Target, the bacterial ribonuclease VapC: MILVDTSVLIDFFKGNTNEKVEKFEWILKNKIPFGITHLIYQEILQGAKDEKEFELLKEYLSIQPFYELTKGKESYEEAALLYFKCKKRGINLRSTVDVIIAQIAIENNLYLLHNDRDYSKIAEVENRLKEY

Starting binder, a nanobody: AVQLQASGGGFVQPGGSLRLSCAASGFTILLVVTNWFRQAPGKEREFVSEIWRVSGKTYYADSVKGRFTISRDNSKNTVYLQMNSLRAEDTATYYCAKTDPFAPGGGNPTYWGQGTQVTVSS

Predicted complex (target, then binder):
């Protein structure tokens, strides 16, 4: 199962070509199931240029599977621990959003398709984070 | 308003060439796959070729590989089908279509242009 991050979706919607967008197009072409998170959904919709684009993006994304944290408070504790582990190794993540998305991928056994070095750095610290 | 204007059809002898054009307007092109389909009299509409807007990757039906080339000109929002080495079996109405890979029913065209006739005969 694949979780597709904001970094890939934005490039796809903007028409920017790179290796990660090509992987996403292959997923779409072969009808491979993929999902997003509520945070990713919000980030994409926030970037709409007008209400027409907002509604179009909403229509497209709302039919995809949504993944979420599964352990309530414990999920956030584990995400905080993951952030702390990165910090102890000199990896300064820019936001908690990336760590929450990584935690969602871990808890749901998902492969994360992304174009953001912070996720690769998290995966170096945490082998449960699988990259697609 | 979404519009797909197919043109460039005509009468040609076997072995000849034609270039079809599909001019697109009135839609956000972020997610679009542009397809060519054809339909001969008494036959079902069949896939010919498609091009993915973002990557530019192209796909072809086996019956046309090596003879047909799909391409695009983003500045004109237009997709082309170069048809070489035409055979009588290529005689059909050719339709360009828009497929939205995210939409419900994924992989099926969501809008069809008017067709253009291609006739290959001695």
């Amino acid at each position: 199962m694949i979780l597709v991050d904001t970094s890939v979706l934005i490039d796809f919607f903007k028409g920017n070509t790179n290796e990660k967008v090509e992987k996403f197009e292959w997923i779409l072409k072969n009808k491979i199931p993929f999902g997003i998170t509520h945070l990713i959904y919000q980030e994409i919709l926030q970037g709409a240029k007008d209400e027409k684009e907002f509604e179009l993006l909403k229509e497209y994304l709302s039919i995809q599977p949504f993944y979420e944290l599964t352990k309530g408070k414990e999920s956030y504790e584990e995400a905080a621990l993951l952030y702390f582990k990165c910090k102890k190794r000199g990896i300064n993540l820019r936001s908690t959003v990336d760590v929450i998305i990584a935690q969602i991928a871990i808890e749901n056994n998902l492969y994360l398709l992304h174009n953001d070095r912070d996720y690769s750095k998290i995966a170096e610290v945490e082998n449960r984070l699988k990259e697609y | 308003a979404v519009q797909l204007q197919a043109s460039g059809g005509g009468f040609v002898q076997p072995g000849g060439s034609l270039r079809l054009s599909c001019a697109a307007s009135g839609f956000t092109i972020l997610l679009v796959v542009t397809n060519w389909f054809r339909q001969a009299p008494g036959k079902e509409r069949e896939f010919v070729s498609e091009i993915w807007r973002v990557s530019g990757k192209t796909y072809y039906a086996d019956s046309v590989k090596g003879r047909f080339t799909i391409s695009r000109d983003n500045s004109k929002n237009t997709v082309y089908l170069q048809m070489n080495s035409l055979r009588a079996e290529d005689t059909a109405t050719y339709y360009c279509a828009k497929t939205d890979p995210f939409a419900p029913g994924g992989g099926n065209p969501t809008y069809w242009g008017q067709g253009t006739q291609v006739t290959v005969s001695s």

The site was mostly helical, with a hydrophobic patch (Phe12, Phe13, Leu28, Tyr60) and a charged stretch (Glu22, Glu25, Lys29). The binder's CDR1 and CDR3 loops covered the patch, while CDR2 met the charges. Numbering runs sequentially along each chain and follows no antibody scheme.

All structures and effects described here are a structural model's predictions, plausible but unverified by experiment. Each round mutated the parent, meaning the best design so far.

## Round 1: L30V, P101G, G107S

Binder Leu30 rested on target Phe13 and Pro101 on target Leu28, while Gly107 grazed target Lys31. According to the model, these mutations greatly decreased binding. No reliable pose emerged, so the reason is an inference: smaller side chains may have left the patch poorly covered.

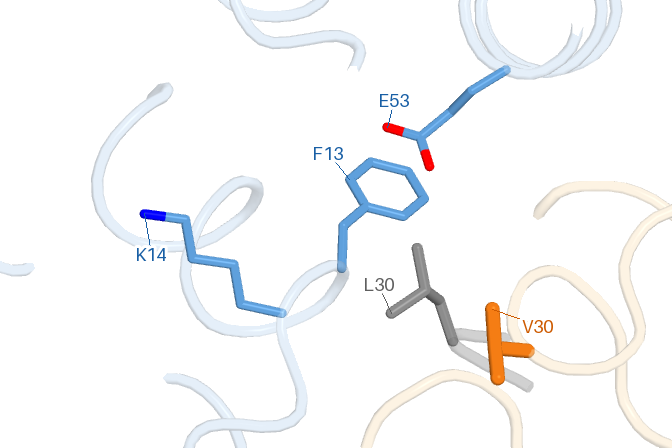
L30V near target Phe13, Lys14 and Glu53, with the old side chain gray, the new one orange and target residues blue. Each close-up shows one of several predicted models, with close polar atoms joined by dashes; a bond that most other predictions lack is treated as absent in the text.

## Round 2: S55P, P104F, G107L

Ser55 in CDR2 hydrogen-bonded to target Glu25 through both backbone and side chain. In CDR3, Pro104 lay against target Ile63 and Gly107 near Lys31. The prediction was sharply reduced binding, without a dependable pose. Proline has neither a backbone NH nor a hydroxyl, so it probably could not replace serine's bonds.

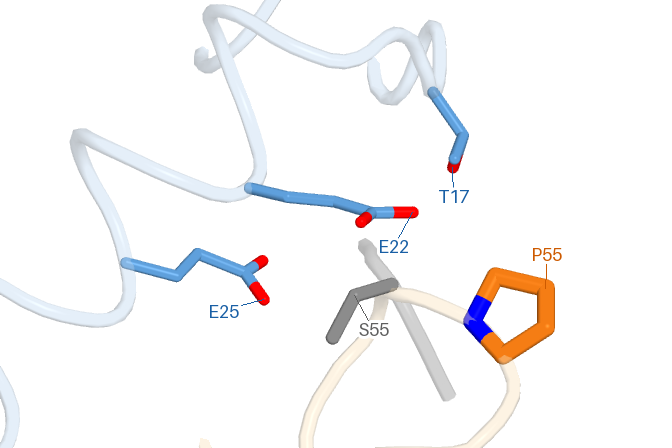
S55P overlaid on the parent's pose, near target Thr17, Glu22 and Glu25.

## Round 3: L30Y, W52P, S55E

Trp52 in CDR2 lay across target Glu25, Leu28 and Lys29; Leu30 and Ser55 met target Phe13 and Glu25, respectively. Following these mutations, predicted binding was much reduced, and the binder could not be placed confidently. Proline may have distorted CDR2, and the new glutamate may have repelled Glu25.

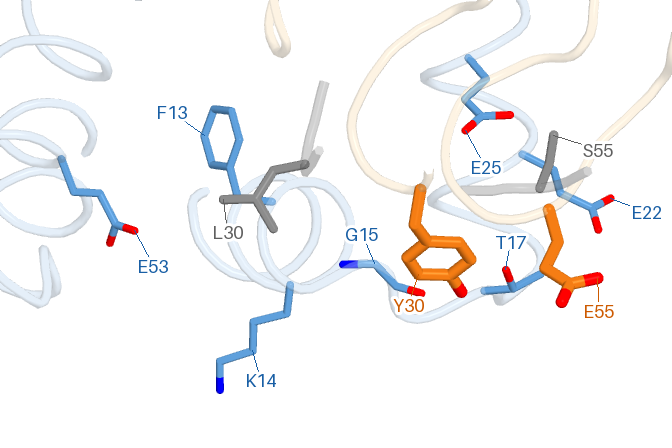
S55E and L30Y on the parent's pose, with target residues including Phe13, Glu22 and Glu25.

## Round 4: V54A, P101L, T110V

Val54 touched target Gly15 and Val21, and its backbone bonded to Thr17. Pro101 met target Leu28, while Thr110 had no lasting contact. The mutations left the modelled hold about as it was, and the parent was kept.

Ala54 lost target Val21 but added a backbone bond to Glu25, and Leu101 still reached target Leu28. Binder Phe27, Ile29 and Leu30 gained target Leu56, Glu53 and Tyr60, respectively, while Pro104 left Ile63. Gains and losses may have cancelled.

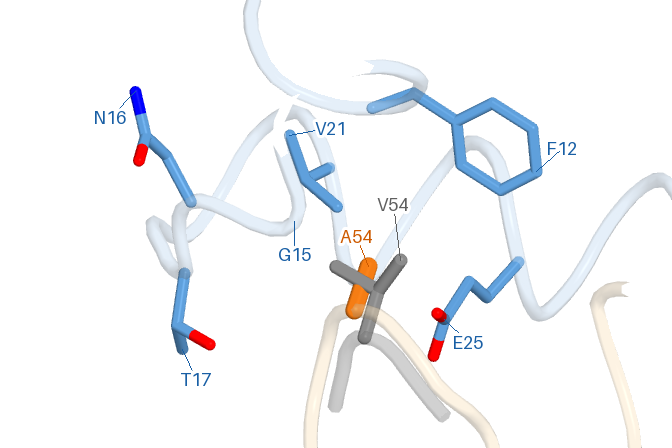
V54A with target residues including Gly15, Thr17, Val21 and Glu25.

## Round 5: T28I, S55R, G106A

Thr28 had no steady partner, Ser55 bonded to target Glu25, and Gly106 brushed target Lys31. In the model, the mutations decreased binding greatly, leaving no trustworthy pose. Arginine complements glutamate in charge, but may have been too long to take serine's place.

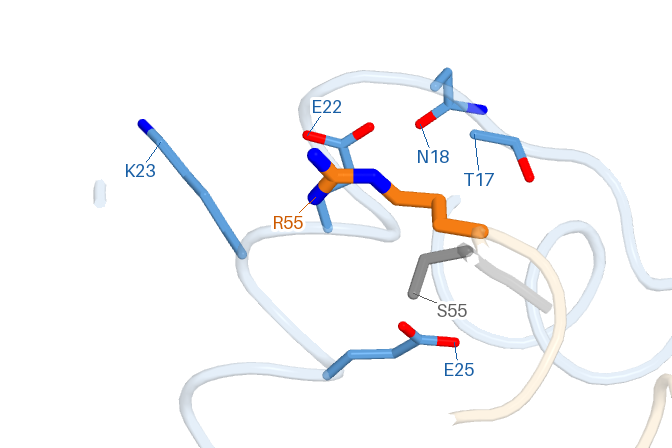
S55R on the parent's pose, with target residues including Glu22 and Glu25.

## Round 6: T34S, V54A, P101L

Binder Thr34 made no regular contact, whereas Val54 touched target Gly15 and Val21, and Pro101 target Leu28. The predicted call was reduced binding, with an uncertain pose. Only the third mutation differed from round 4, so either T34S hurt or T110V had compensated. The contacts did not say which.

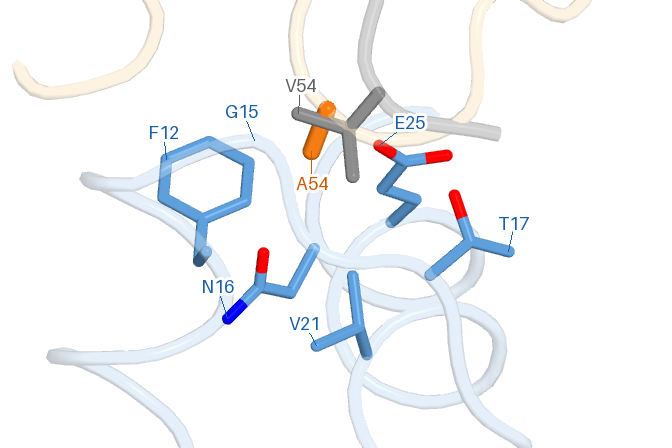
V54A beside target residues including Gly15 and Val21.

## Round 7: W52R, V54N, P104Q

Trp52 spanned target Glu25, Leu28 and Lys29, Val54 met target Gly15 and Val21, and Pro104 met target Ile63. After these mutations, computed binding fell steeply and no pose was convincing. Polar replacements probably suited these packing roles poorly, and arginine may have repelled Lys29.

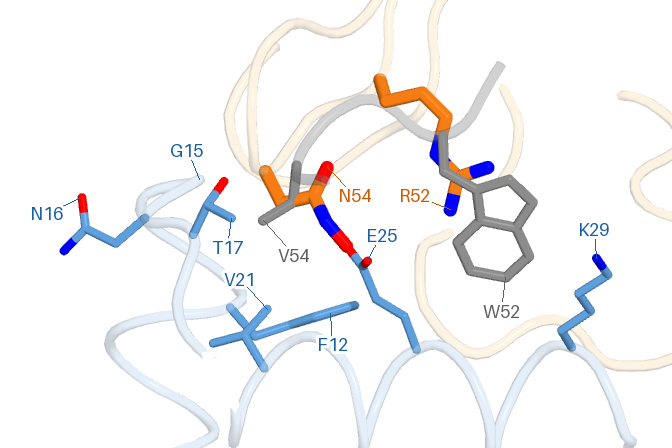
V54N and W52R with target residues including Val21, Glu25 and Lys29.

## Round 8: T28Y, V54Y, P101M

Thr28 lacked a stable contact, Val54 sat against target Gly15 and Val21, and Pro101 against target Leu28. The mutations left the predicted hold far looser than the parent's. The pose was unresolved, but tyrosine may have been too bulky where the backbone at 54 approached the target.

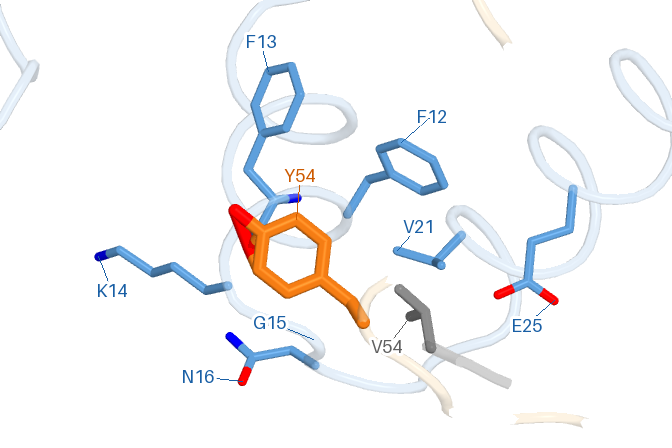
V54Y among target residues including Gly15, Val21 and Glu25.

## Round 9: L31F, W52Y, P101L

Leu31 touched target Phe12, while Trp52 and Pro101 shared target Leu28. The model indicated a large decrease in binding and offered no reliable placement. Since P101L had been tolerated in round 4, the new aromatic shapes were plausible causes, though neither was tested alone.

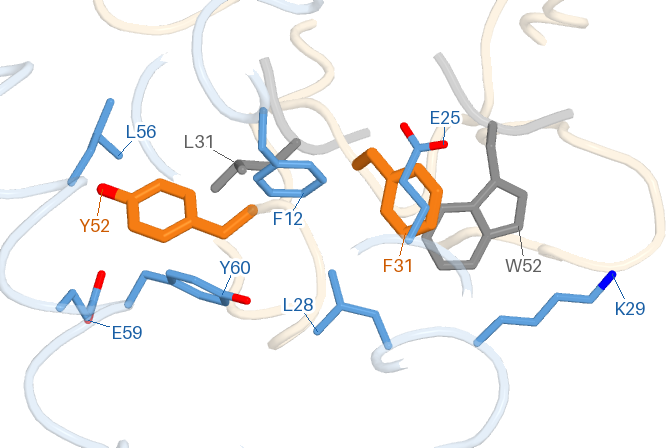
L31F and W52Y with target residues including Phe12, Glu25, Leu28 and Lys29.

## Round 10: L30F, K57R, F102G

Leu30 met target Phe13, and Lys57 formed a salt bridge with target Glu22. Phe102 in CDR3 nestled among target Leu9, Phe12, Phe13, Phe24, Leu28, Phe34, Tyr60 and Leu61. The prediction came back as reduced binding, with no clear pose. Glycine presumably left that hydrophobic pocket empty, which could have masked the other mutations' effects.

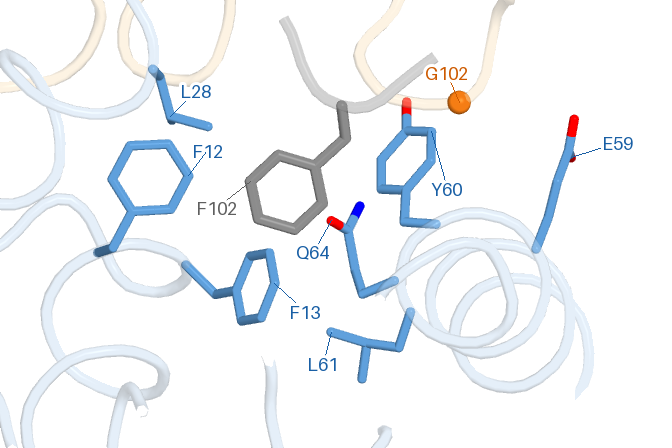
F102G on the parent's pose, with target residues including Phe12, Phe13, Leu28 and Tyr60.

## Round 11: T28V, L31I, V54R

Thr28 had no consistent partner, Leu31 touched target Phe12, and Val54 fitted against target Gly15 and Val21. Following the mutations, modelled binding was greatly reduced and the placement doubtful. Arginine at 54, like tyrosine, may have crowded a space suited to small residues.

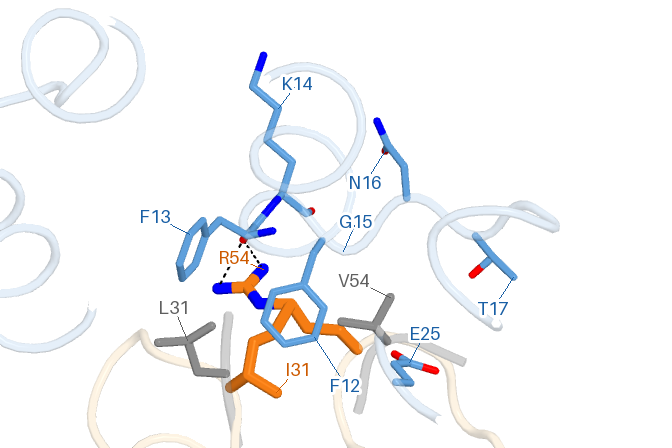
V54R and L31I with target residues including Phe12, Gly15 and Thr17.

## Round 12: S55R, F102D, P104G

Ser55 bonded to target Glu25, Phe102 filled the hydrophobic pocket, and Pro104 touched target Ile63. These mutations left the computed hold much looser, without a credible pose. Burying aspartate among nonpolar residues is costly and probably contributed.

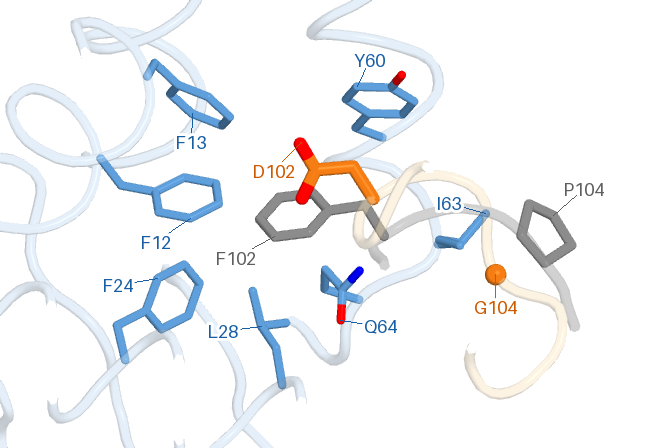
F102D and P104G on the parent's pose, with target residues including Phe12, Tyr60 and Ile63.

## Round 13: L30D, D100M, P104H

Asp100 leaned on target Tyr60 and hydrogen-bonded to it; Leu30 and Pro104 met target Phe13 and Ile63. According to the model, binding decreased greatly, and new contacts could not be assigned. A charge beside Phe13 and loss of the Tyr60 bond were both possible causes.

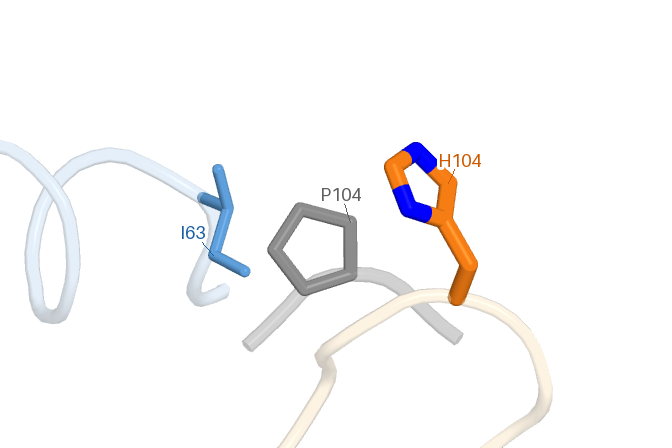
P104H on the parent's pose, beside target Ile63.

## Round 14: I29T, L30F, D100N

Ile29 had no steady contact, Leu30 touched target Phe13, and Asp100 bonded to target Tyr60. The predicted call was enhanced binding, and this design became the parent.

Phe30 reached target Phe13, Leu56, Leu57 and Tyr60, while Thr29 grazed Phe13. Asn100 stayed against Tyr60 without the hydrogen bond. Binder Phe27 gained target Leu56, Val32 gained target Phe12, and Phe102 made a backbone bond to target Gln64. Broader hydrophobic coverage probably helped, although no single mutation could be credited.

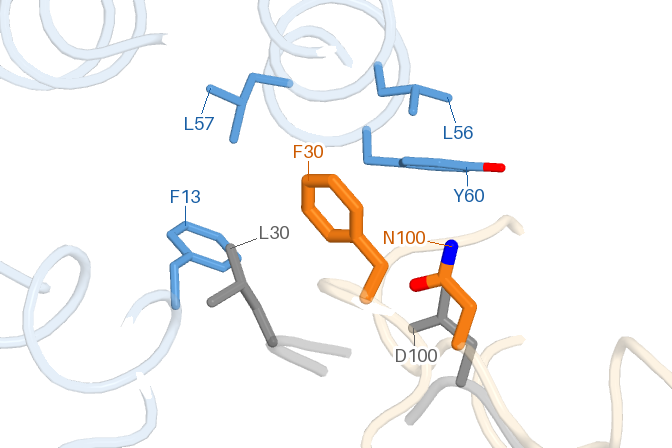
L30F and D100N with target Phe13, Leu56, Leu57 and Tyr60, the old binder overlaid on the new pose.

## Round 15: T29I, N100D, P101L

Thr29 brushed target Phe13, while Asn100 and Pro101 rested on target Tyr60 and Leu28. Following the two reversions and P101L, predicted binding was far weaker, with no dependable pose. Phe30 was still present, suggesting that its ring needed the right residues at one or more of these positions.

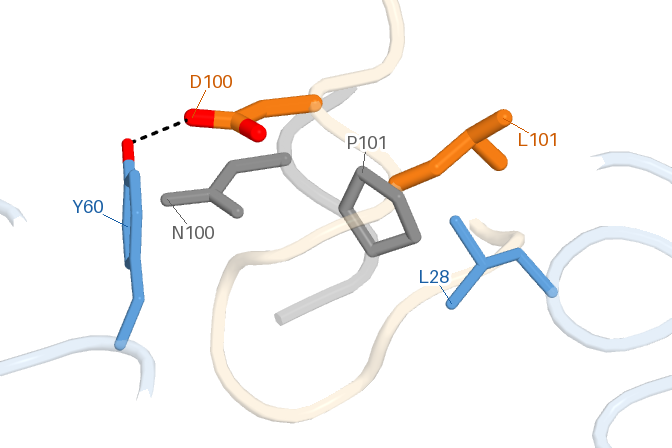
P101L and N100D with target Leu28 and Tyr60.

## Round 16: W52L, T99E, N108L

Trp52 covered target Glu25, Leu28 and Lys29, whereas Thr99 and Asn108 in CDR3 had no lasting contacts. The mutations left the predicted hold far tighter, and all three passed into the new parent.

The pose shifted. Leu52 kept target Glu25 and Lys29, Glu99 formed a salt bridge with target Lys31, and Leu108 found no steady partner. Phe27 gained target Phe13, while Thr29 bonded to that residue's backbone and touched target Gly15. Phe30 lost target Leu56 and Leu57, and Val54 lost target Phe12. The new charge pair and a smaller hydrophobic residue at 52 may together have let the binder settle better.

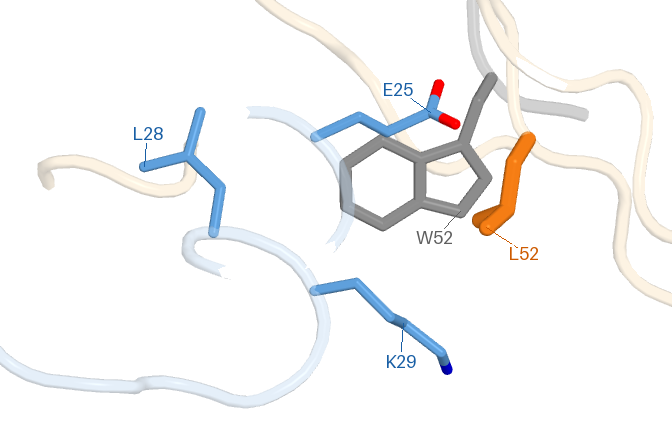
W52L with target Glu25, Leu28 and Lys29.

## Round 17: T29I, L31G, N100D

In this parent, Thr29 hydrogen-bonded to the backbone of target Phe13 and Asn100 to target Tyr60, while Leu31 had no regular contact. The model predicted greatly decreased binding with no reliable pose, so the parent stayed. Isoleucine lacks threonine's hydroxyl, and glycine may have loosened CDR1. As in round 15, the two reversions could not be separated.

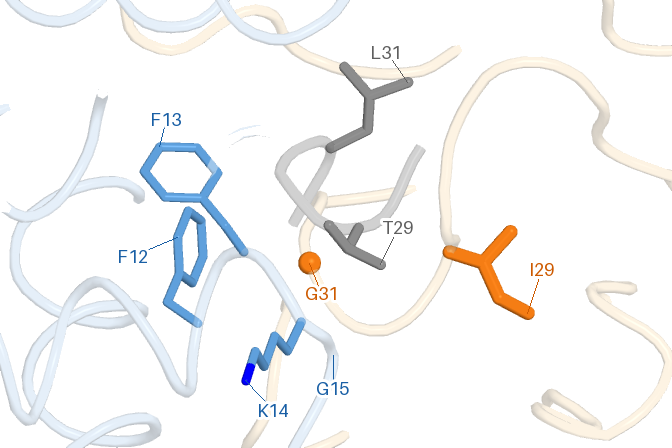
T29I and L31G on the parent's pose, with target Phe12, Phe13, Lys14 and Gly15.

## What the predictions favor

The best design came from round 16 and carried I29T, L30F, W52L, T99E, D100N and N108L. Its predicted binding was far better than the starting design's, and its interface was modelled confidently.

Final binder: AVQLQASGGGFVQPGGSLRLSCAASGFTTFLVVTNWFRQAPGKEREFVSEILRVSGKTYYADSVKGRFTISRDNSKNTVYLQMNSLRAEDTATYYCAKENPFAPGGGLPTYWGQGTQVTVSS

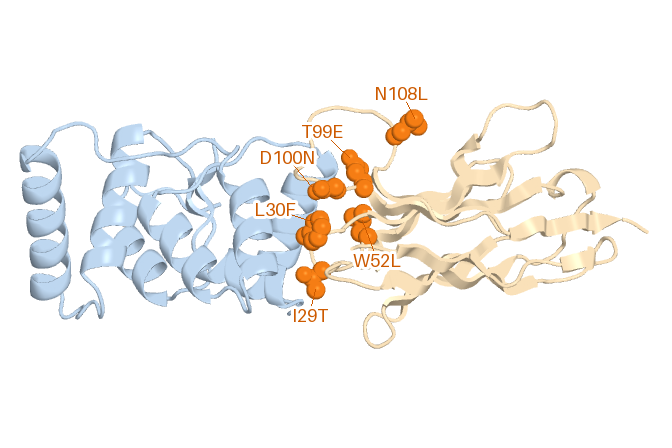
The final complex, with the target pale blue, the binder pale orange and the mutated side chains as orange spheres.

The predictions favor covering the target's hydrophobic patch with aromatic rings at binder positions 27, 30 and 102, supported by Val32 and Pro101. Around these, they favor neutral hydrogen-bonding residues: Thr29 for the backbone of target Phe13, Asn100 for target Tyr60, and Ser55 for target Glu25, which also bonded to the binder's backbone at 53 to 55. Glutamates at 50 and 99 complement target Lys29 and Lys31. Leucine suits position 52, and a small nonpolar residue suits 54.

They disfavor bulky or polar residues at 54, proline or charge at 52 and 55, loss of the ring at 102, and aspartate facing the hydrophobic patch. Because mutations always came in threes, each of these preferences remains an inference.